A binder for this site has to cover a largely nonpolar helix face while accommodating the charged side chains and loops around it. Burying nonpolar surface generally helps, but every polar group taken out of water needs a new partner. The target is a putative transcriptional regulator from Phyllobacteriaceae, possibly a single domain of it, and the binder is a nanobody.

Target sequence: MVEDDFDFDDSPEWHGGNTRPLDASAKLVLARALLDLSQRDFAGLLGIPVATLRNWEQRRTEPDAVAKTLIDLIYDDPQGMRDRMARRTAA

Starting nanobody: QVQLVESGGGLVQAGGSLRLSCAASGRIASDSIMGWFRQAPGKERDIVAAILLKDDFTYYADSVKGRFTISRDNAKNTVYLQMNSLKPEDTAVYYCNAKTFDEDEGRYLPSWGQGTQVTVSS

Here is the predicted structure of the unmutated complex.
């Protein structure tokens, strides 16, 4: 893992993911956009209220550890996780 | 309406490197997502890499992690894809993509470039 922050601004900041203490929010937005889903549809897929998803994406609240694990799994393989989770919405 | 122009494609030997550029004309909202997709003949267009412009957080497909790097130049509205350790299976047309949030649709709407060919010979 290398610091990607040097490529985008002058501040030398590093942490485990890429750059930011708010990586869960960015992972949610990126995964949702890559899957071409609205916040409402993505919240439905996750089984959470849309307000909860909006709060996480806006960094108003922090997901708990279990939610962060799910977010990481979706971010690591968005299409694969969508396929598995579609069984919940199709049923 | 943003227009996207890719450049930097070409023919390269396996193990080589290429750097793709995507210049955007017009306004791109600061919360947009820019990225690269690729399409090999007879296959679907697949995500390669993406960057969230607001936070500079990046995403990479598993097949390119450790070999490709997405970056951007804030001053020039330009996004780059550095492709190292290229393999024949990387051969595809590479498309630049910008996704801009549309409040009326409640989702990101894409704009696409015309594509640039990358061919990796064995």
């Amino acid at each position: 893992m290398v610091e990607d922050d040097f490529d985008f601004d002058d501040s030398p900041e590093w942490h485990g993911g890429n750059t930011r203490p708010l990586d869960a929010s960015a992972k949610l937005v990126l995964a949702r956009a890559l899957l071409d889903l609205s916040q409402r549809d993505f919240a439905g897929l996750l089984g959470i209220p849309v307000a909860t998803l909006r709060n996480w994406e806006q960094r108003r609240t922090e997901p708990d550890a279990v939610a962060k694990t799910l977010i990481d799994l979706i971010y690591d393989d968005p299409q694969g996780m969508r396929d598995r989770m579609a069984r919940r919405t199709a049923a | 309406q943003v227009q996207l122009v890719e450049s930097g494609g070409g023919l390269v030997q396996a193990g080589g490197s290429l750097r793709l550029s995507c210049a955007a004309s017009g306004r791109i909202a600061s919360d947009s997502i820019m990225g690269w997709f690729r399409q090999a003949p007879g296959k679907e267009r697949d995500i390669v890499a993406a960057i969230l412009l607001k936070d500079d957080f990046t995403y990479y497909a598993d097949s390119v992690k450790g070999r490709f790097t997405i970056s951007r130049d804030n001053a020039k509205n330009t996004v780059y894809l550095q492709m190292n350790s290229l393999k024949p299976e990387d051969t595809a047309v590479y498309y630049c993509n910008a996704k801009t949030f549309d409040e009326d649709e409640g989702r990101y709407l894409p704009s696409w470039g015309q594509g640039t060919q990358v061919t990796v010979s064995s």

None of these binders has been made or assayed, so all structures and binding effects are computed. Numbering runs sequentially along each chain and follows no antibody scheme. Each variant is compared with the parent sequence, meaning the best design up to that point.

## Variant 1: Y108W

Y108W has no predicted effect on binding. The binder's Tyr108, in CDR3, rests against the target's Ala33. With tryptophan the pose shifts, and the larger ring only grazes the target's Arg32, Ala33, Asp36 and Leu37. The extra surface apparently finds no snug fit, and the parent sequence stands.

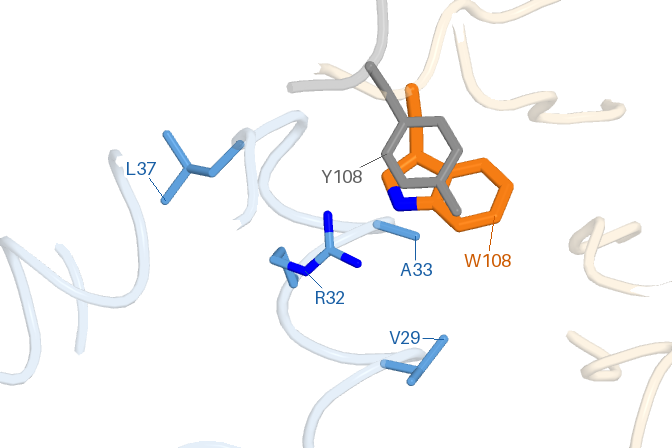
Y108W beside the target's Val29, Arg32, Ala33 and Leu37, with the old side chain gray, the new one orange and target residues blue. Throughout, dashed lines are the polar contacts of just the one model drawn; a bond that most other predictions lack is treated as absent in the text.

## Variant 2: R107N

R107N, in CDR3, is predicted to have a neutral influence on binding. Arginine forms a salt bridge with the target's Asp36 and hydrogen-bonds to its backbone. Asparagine instead lies against the target's Ser38 in a shifted pose. The charge pair seems dispensable, perhaps because water competes for it. The swap is not kept.

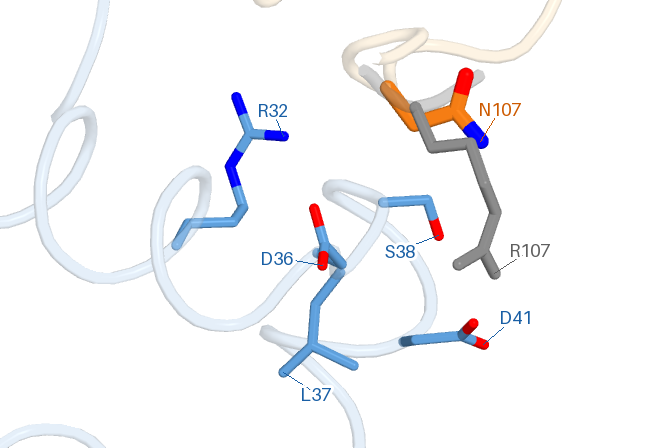
R107N with the target's Asp36, Leu37, Ser38 and Asp41.

## Variant 3: F101W

The F101W variant looks like a better binder than the parent sequence in the model. Phe101, in CDR3, has no lasting contact, whereas tryptophan reaches the target's Arg32 and Gln39, whose long side chains can lie along a broad ring. As the pose adjusts, the binder's Gly106 gains a backbone-to-backbone hydrogen bond with Gln39, and its Arg107 settles against the target's Ser38. This becomes the parent sequence.

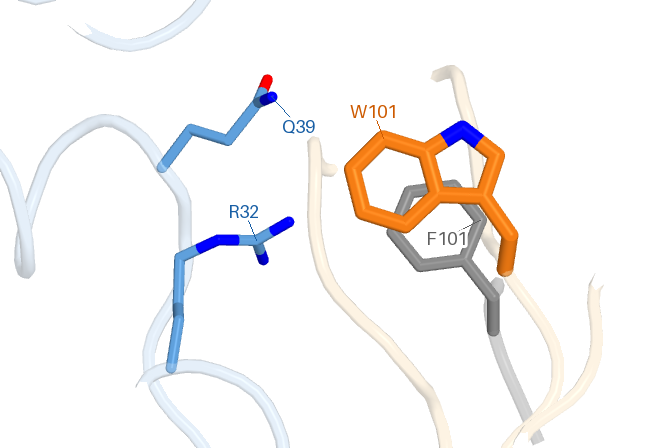
F101W with the target's Arg32 and Gln39.

## Variant 4: D56G

With D56G, predicted affinity stays flat. Asp56, in CDR2, brushes the target's Asn18, while glycine brushes its Trp14. The pose moves, bringing the binder's Ile51 and Arg72 onto Trp14 and its Lys99 onto the target's Leu34. These additions yield no net gain, and the swap is left out.

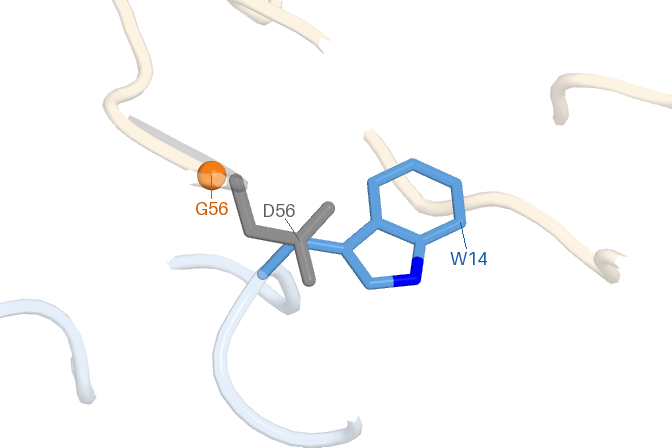
D56G near the target's Trp14, with the old binder laid onto the new pose.

## Variant 5: I33S

I33S is predicted to be strongly unfavorable. The binder's Ile33, in CDR1, makes only light contact with the target's Val29, Leu30 and Ala33, yet serine leaves the model without a reliable binding arrangement. Such light contacts hardly explain the size of the loss. Isoleucine may shield this nonpolar patch or support the binder's own loops, and it is retained.

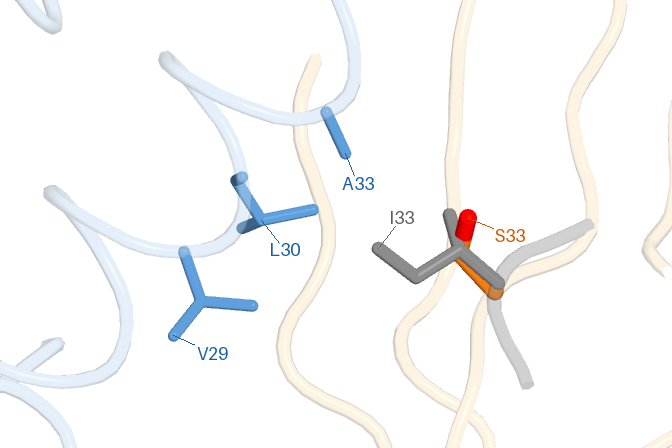
I33S laid onto the earlier pose, beside the target's Val29, Leu30 and Ala33.

## Variant 6: D56G + F57L + Y59A

D56G + F57L + Y59A, all in CDR2, strongly disfavors binding in the prediction. In the parent sequence, Phe57 lies against the target's Asn18, Arg20, Leu22 and Ala26, and Tyr59 against its Leu34, Tyr75 and Pro78. The variant cannot be placed with confidence and is dropped. Since D56G alone is neutral, losing the rings is the likelier cause, though their shares cannot be separated.

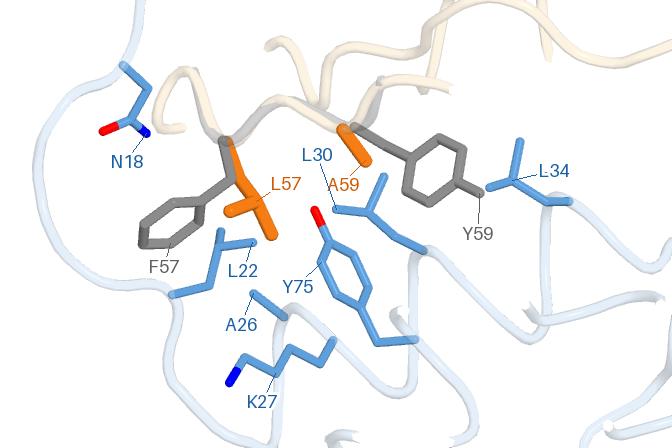
F57L + Y59A laid onto the earlier pose, with the target's Asn18, Leu22, Ala26, Leu34 and Tyr75.

## Variant 7: Y59F

The Y59F variant is expected to bind neither better nor worse than the parent sequence. Phenylalanine keeps tyrosine's packing on the target's Leu34, Tyr75 and Pro78, and a shift in pose adds contact between the binder's Lys99 and Leu34. The hydroxyl evidently contributes little. The parent sequence is unchanged.

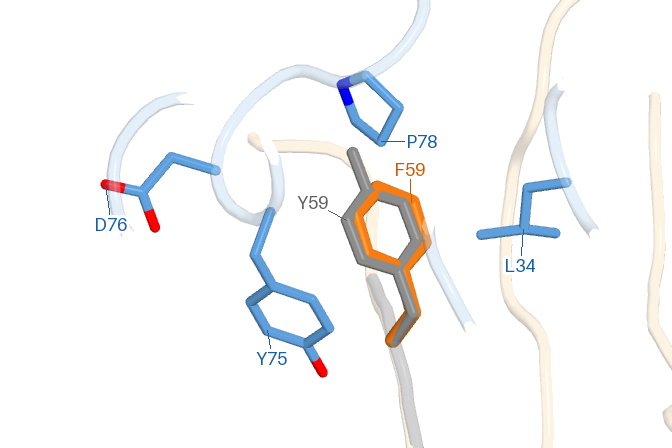
Y59F with the target's Leu34, Tyr75 and Pro78, the old binder laid onto the new pose.

## Variant 8: K99I + G106Q + Y108W

For K99I + G106Q + Y108W, predicted affinity falls sharply. In the parent's CDR3, Lys99 touches the target's Ala33 and pairs with its Asp36, Gly106 bonds to the backbone of its Gln39, and Tyr108 covers its Val29 and Ala33. No dependable pose emerges for the variant. Branching at 99 or lost glycine flexibility could distort the loop, but no single swap can be blamed, and none is kept.

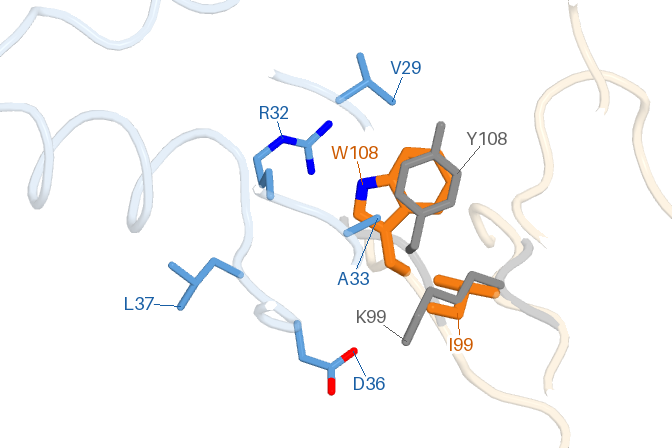
K99I + Y108W laid onto the earlier pose, with the target's Val29, Arg32, Ala33 and Asp36.

## Variant 9: D56P + Y59E + G106D

D56P + Y59E + G106D is computed to be highly unfavorable. The model finds no convincing complex, and the variant is discarded. Proline restricts CDR2 where Asp56 skims the target's Asn18. Glutamate puts a charge where Tyr59 meets the target's Leu34, Tyr75 and Pro78, and aspartate replaces the flexible glycine bonded to its Gln39. Any of these could be responsible.

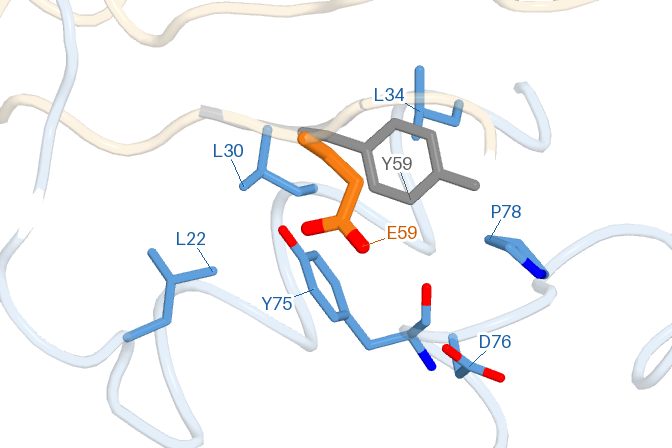
Y59E laid onto the earlier pose, with the target's Leu34, Tyr75, Asp76 and Pro78.

## Variant 10: Y59V

Y59V, within CDR2, is predicted to weaken binding greatly. Tyrosine's packing on the target's Leu34, Tyr75 and Pro78 gives way to an uncertain pose. Valine is nonpolar but short, so, given that phenylalanine is tolerated, this position probably needs the reach and flat face of a ring. Tyr59 stays.

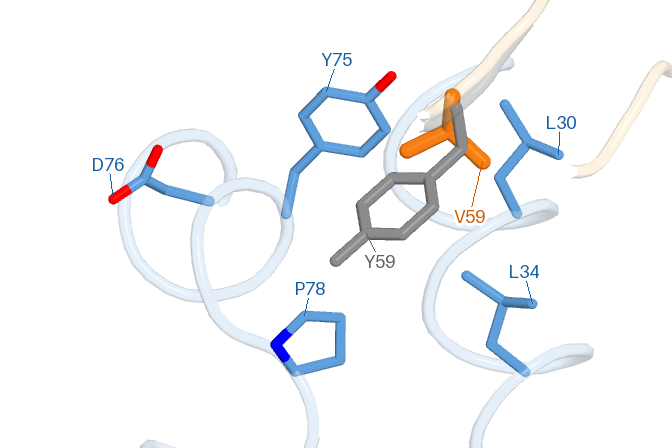
Y59V laid onto the earlier pose, with the target's Leu30, Leu34, Tyr75 and Pro78.

## Variant 11: K99N

The K99N variant looks like a worse binder than the parent sequence in the model. Lysine offers a hydrocarbon stem to the target's Ala33 and a charged tip to its Asp36. Asparagine yields no trustworthy pose, perhaps because a short polar side chain covers alanine poorly. The swap is not adopted.

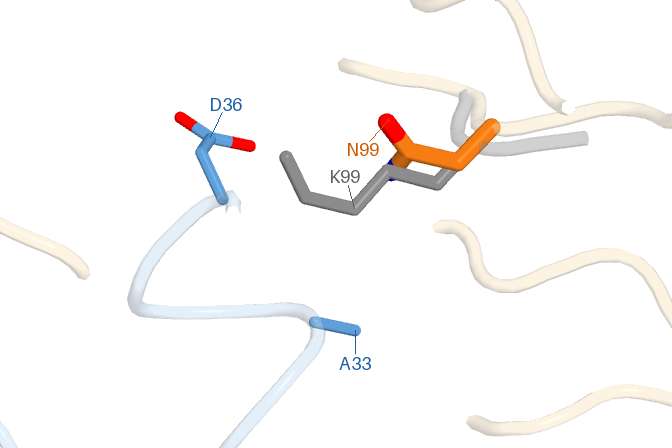
K99N laid onto the earlier pose, with the target's Ala33 and Asp36.

## Variant 12: D55Y + D56G + T58A

With D55Y + D56G + T58A, predicted affinity rises sharply. Beforehand, the binder's Asp55 makes a backbone hydrogen bond to the target's Asn18 and a salt bridge with its Arg59, Asp56 skims Asn18, and Thr58 has a backbone hydrogen bond to the target's Tyr75.

In the new pose, Tyr55, Gly56 and Ala58 all hydrogen-bond through their backbones to the target's Arg20, the latter two to its main chain. Ala58 also contacts the target's Thr19. Nearby, the binder's Ile51 packs against the target's Trp14, Leu53 makes a backbone hydrogen bond to that residue, and Leu52 meets the target's Ala26.

CDR2 appears to pair with the target's loop much as neighboring strands do, satisfying polar backbone groups as they are buried. D56G alone is neutral, so the credit belongs to the combination, which becomes the parent sequence.

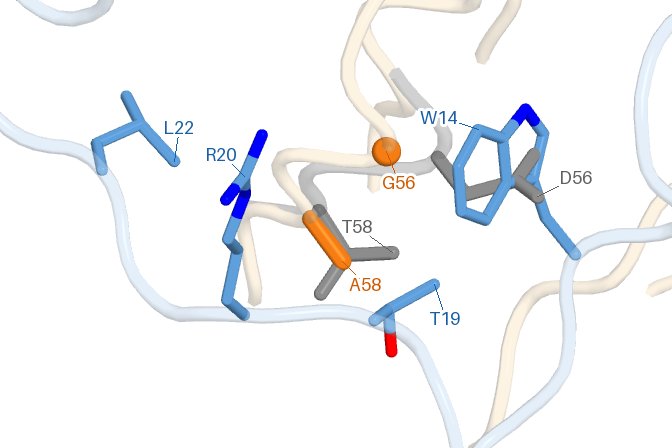
D56G + T58A with the target's Trp14, Thr19, Arg20 and Leu22, the old binder laid onto the new pose.

## Variant 13: F57Y

F57Y is predicted to be very unfavorable. The binder's Phe57 nestles among the target's Arg20, Pro21, Leu22, Asp23, Ala26 and Arg59. Tyrosine keeps all this packing and adds hydrogen bonds to Asp23 and Arg59, so the contacts do not explain the loss. New hydrogen bonds are no guarantee of improvement, and phenylalanine stays.

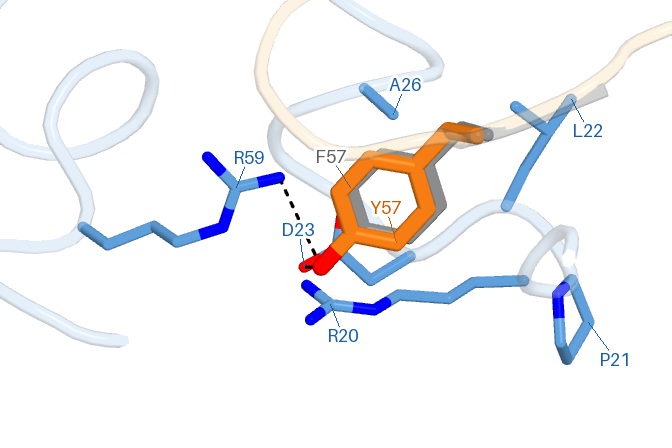
F57Y among the target's Arg20, Pro21, Leu22, Asp23, Ala26 and Arg59.

## Variant 14: K99M

K99M, in CDR3, favors binding in the prediction. Lysine in this parent touches the target's Ala33 without the earlier salt bridge, and methionine preserves the contact. The binder's Ile33 gains packing on the target's Leu30, while its Trp101 loses the target's Arg32. A long, unbranched, uncharged chain plausibly suits this nonpolar patch better than lysine or asparagine. The swap joins the parent sequence.

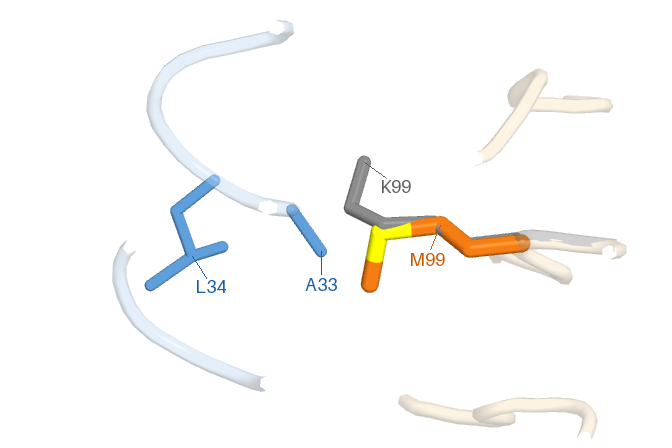
K99M with the target's Ala33 and Leu34.

## Variant 15: G56N

The G56N variant is expected to bind less well than the parent sequence. Asparagine keeps glycine's backbone bond with the target's Arg20, hydrogen-bonds to the backbone of its Asn18 and touches its Thr19. The pose shifts, however. Although the binder's Trp101 regains the target's Arg32, its Ile51 and Leu53 lose their hold on the target's Trp14, and its Arg27 leaves the target's Phe8. The local gains seem to cost more elsewhere, so glycine is retained.

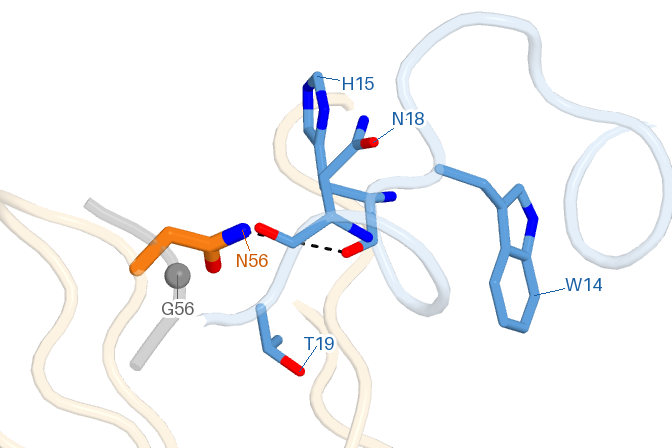
G56N with the target's Trp14, His15, Asn18 and Thr19.

## Variant 16: G56V

With G56V, predicted affinity drops steeply. Valine also keeps the bond to the target's Arg20, and packs against its Pro12 and Trp14. The binder's Met99 gains the target's Leu34, and its Asp73 no longer sits near the target's like-charged Glu13. Yet the binder's Leu53 and Arg27 again lose Trp14 and Phe8. In this pose, a side chain at 56 probably disturbs the fit between the loops. The swap is rejected.

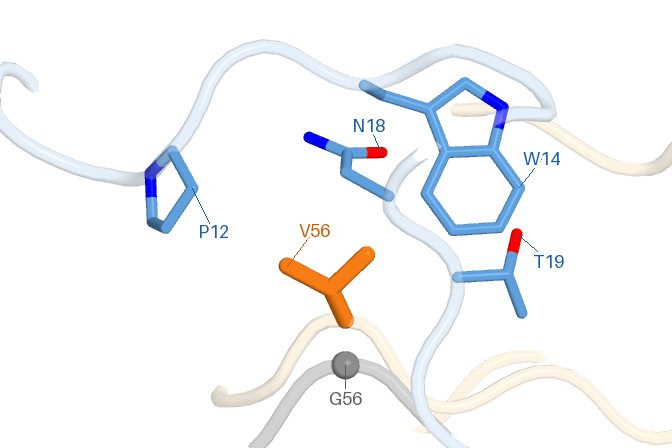
G56V with the target's Pro12, Trp14, Asn18 and Thr19.

## Variant 17: K54R + F57Y + E105D

K54R + F57Y + E105D has no net predicted effect. Lys54, in CDR2, grazes the target's Trp14, and arginine also brushes its Phe8 and Pro12. Tyr57 again bonds to the target's Asp23 and Arg59, while position 105, in CDR3, skims its Ser38 with either acid. The binder's Trp101 and Gly106 gain contact with the target's Arg32, but its Arg27 and Tyr55 lose their packing on Phe8 and Arg59. The penalty of F57Y alone is absent, for no clear reason. The parent sequence stands.

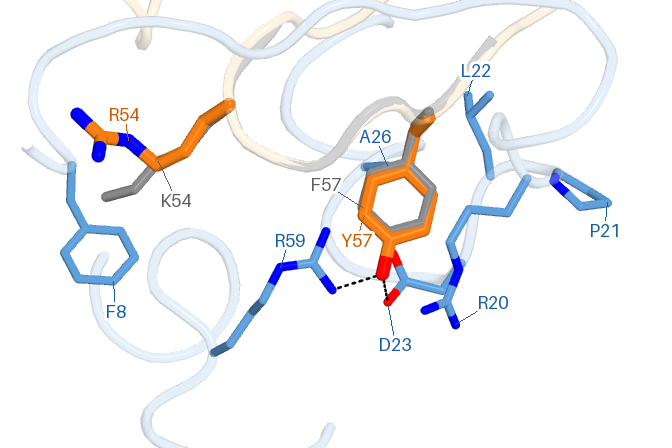
K54R + F57Y with the target's Phe8, Arg20, Asp23 and Arg59.

## Variant 18: K54R + F57Y + L109D

K54R + F57Y + L109D is modelled as neutral for binding. Arg54 lightly touches the target's Pro12 as well as Trp14, Tyr57 repeats its hydrogen bonds, and position 109, in CDR3, has no persistent contact before or after. The binder's Trp101 regains the target's Arg32, while its Ile33 and Tyr55 lose their packing on the target's Leu30 and Arg59. K54R accompanies both neutral results for F57Y and may offset it, but is never tried alone. These swaps are not kept.

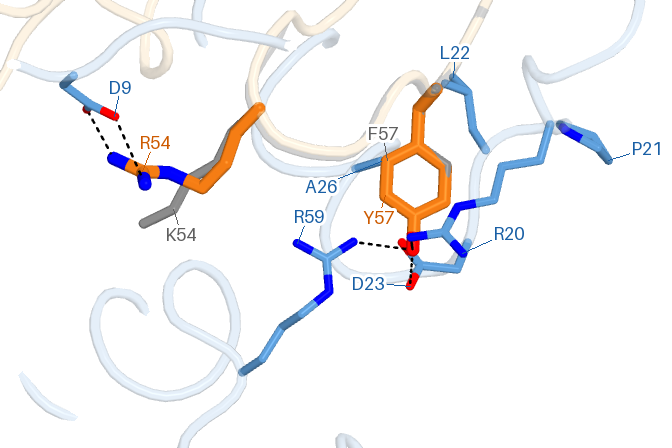
K54R + F57Y with the target's Asp9, Arg20, Asp23 and Arg59.

## What the target asks for

The best design is variant 14, carrying D55Y + D56G + T58A + K99M + F101W. It is predicted to bind far better than the starting nanobody, with moderate confidence in the modelled interface.

Final nanobody: QVQLVESGGGLVQAGGSLRLSCAASGRIASDSIMGWFRQAPGKERDIVAAILLKYGFAYYADSVKGRFTISRDNAKNTVYLQMNSLKPEDTAVYYCNAMTWDEDEGRYLPSWGQGTQVTVSS

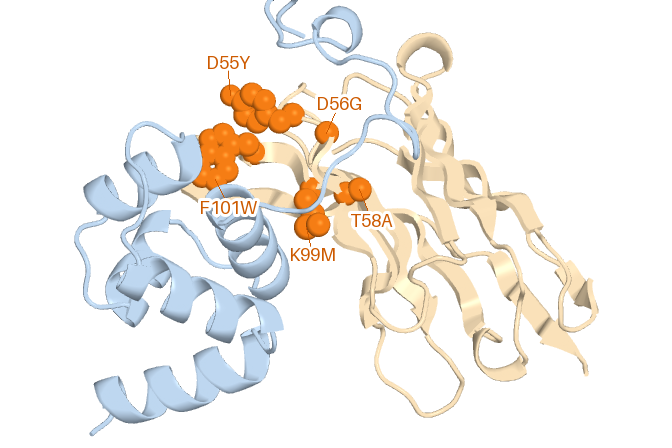
The final complex, with the target pale blue, the binder pale orange and side chains that differ from the start as orange spheres.

Along the target's helix from Ala26 to Leu34, the predictions favor nonpolar cover. The binder's Ile33, Leu52, Met99 and Tyr108 supply it, along with framework residues Phe37 and Ile47. Position 99 does best with a long, uncharged chain, and position 59 with an aromatic ring near the target's Leu30 and Tyr75. Tryptophan at 101 extends the interface to the target's Gln39.

At the target's loop from Trp14 to Arg20, the predictions favor close backbone pairing, achieved with Tyr55, Gly56 and Ala58 together. Phenylalanine is the safer ring at 57, since tyrosine at best breaks even alongside other swaps.

They disfavor small polar residues at binder positions 33 and 99, a short side chain at 59, and asparagine or valine at 56 once the loops are paired. Salt bridges appear less important here than nonpolar fit and backbone hydrogen bonds.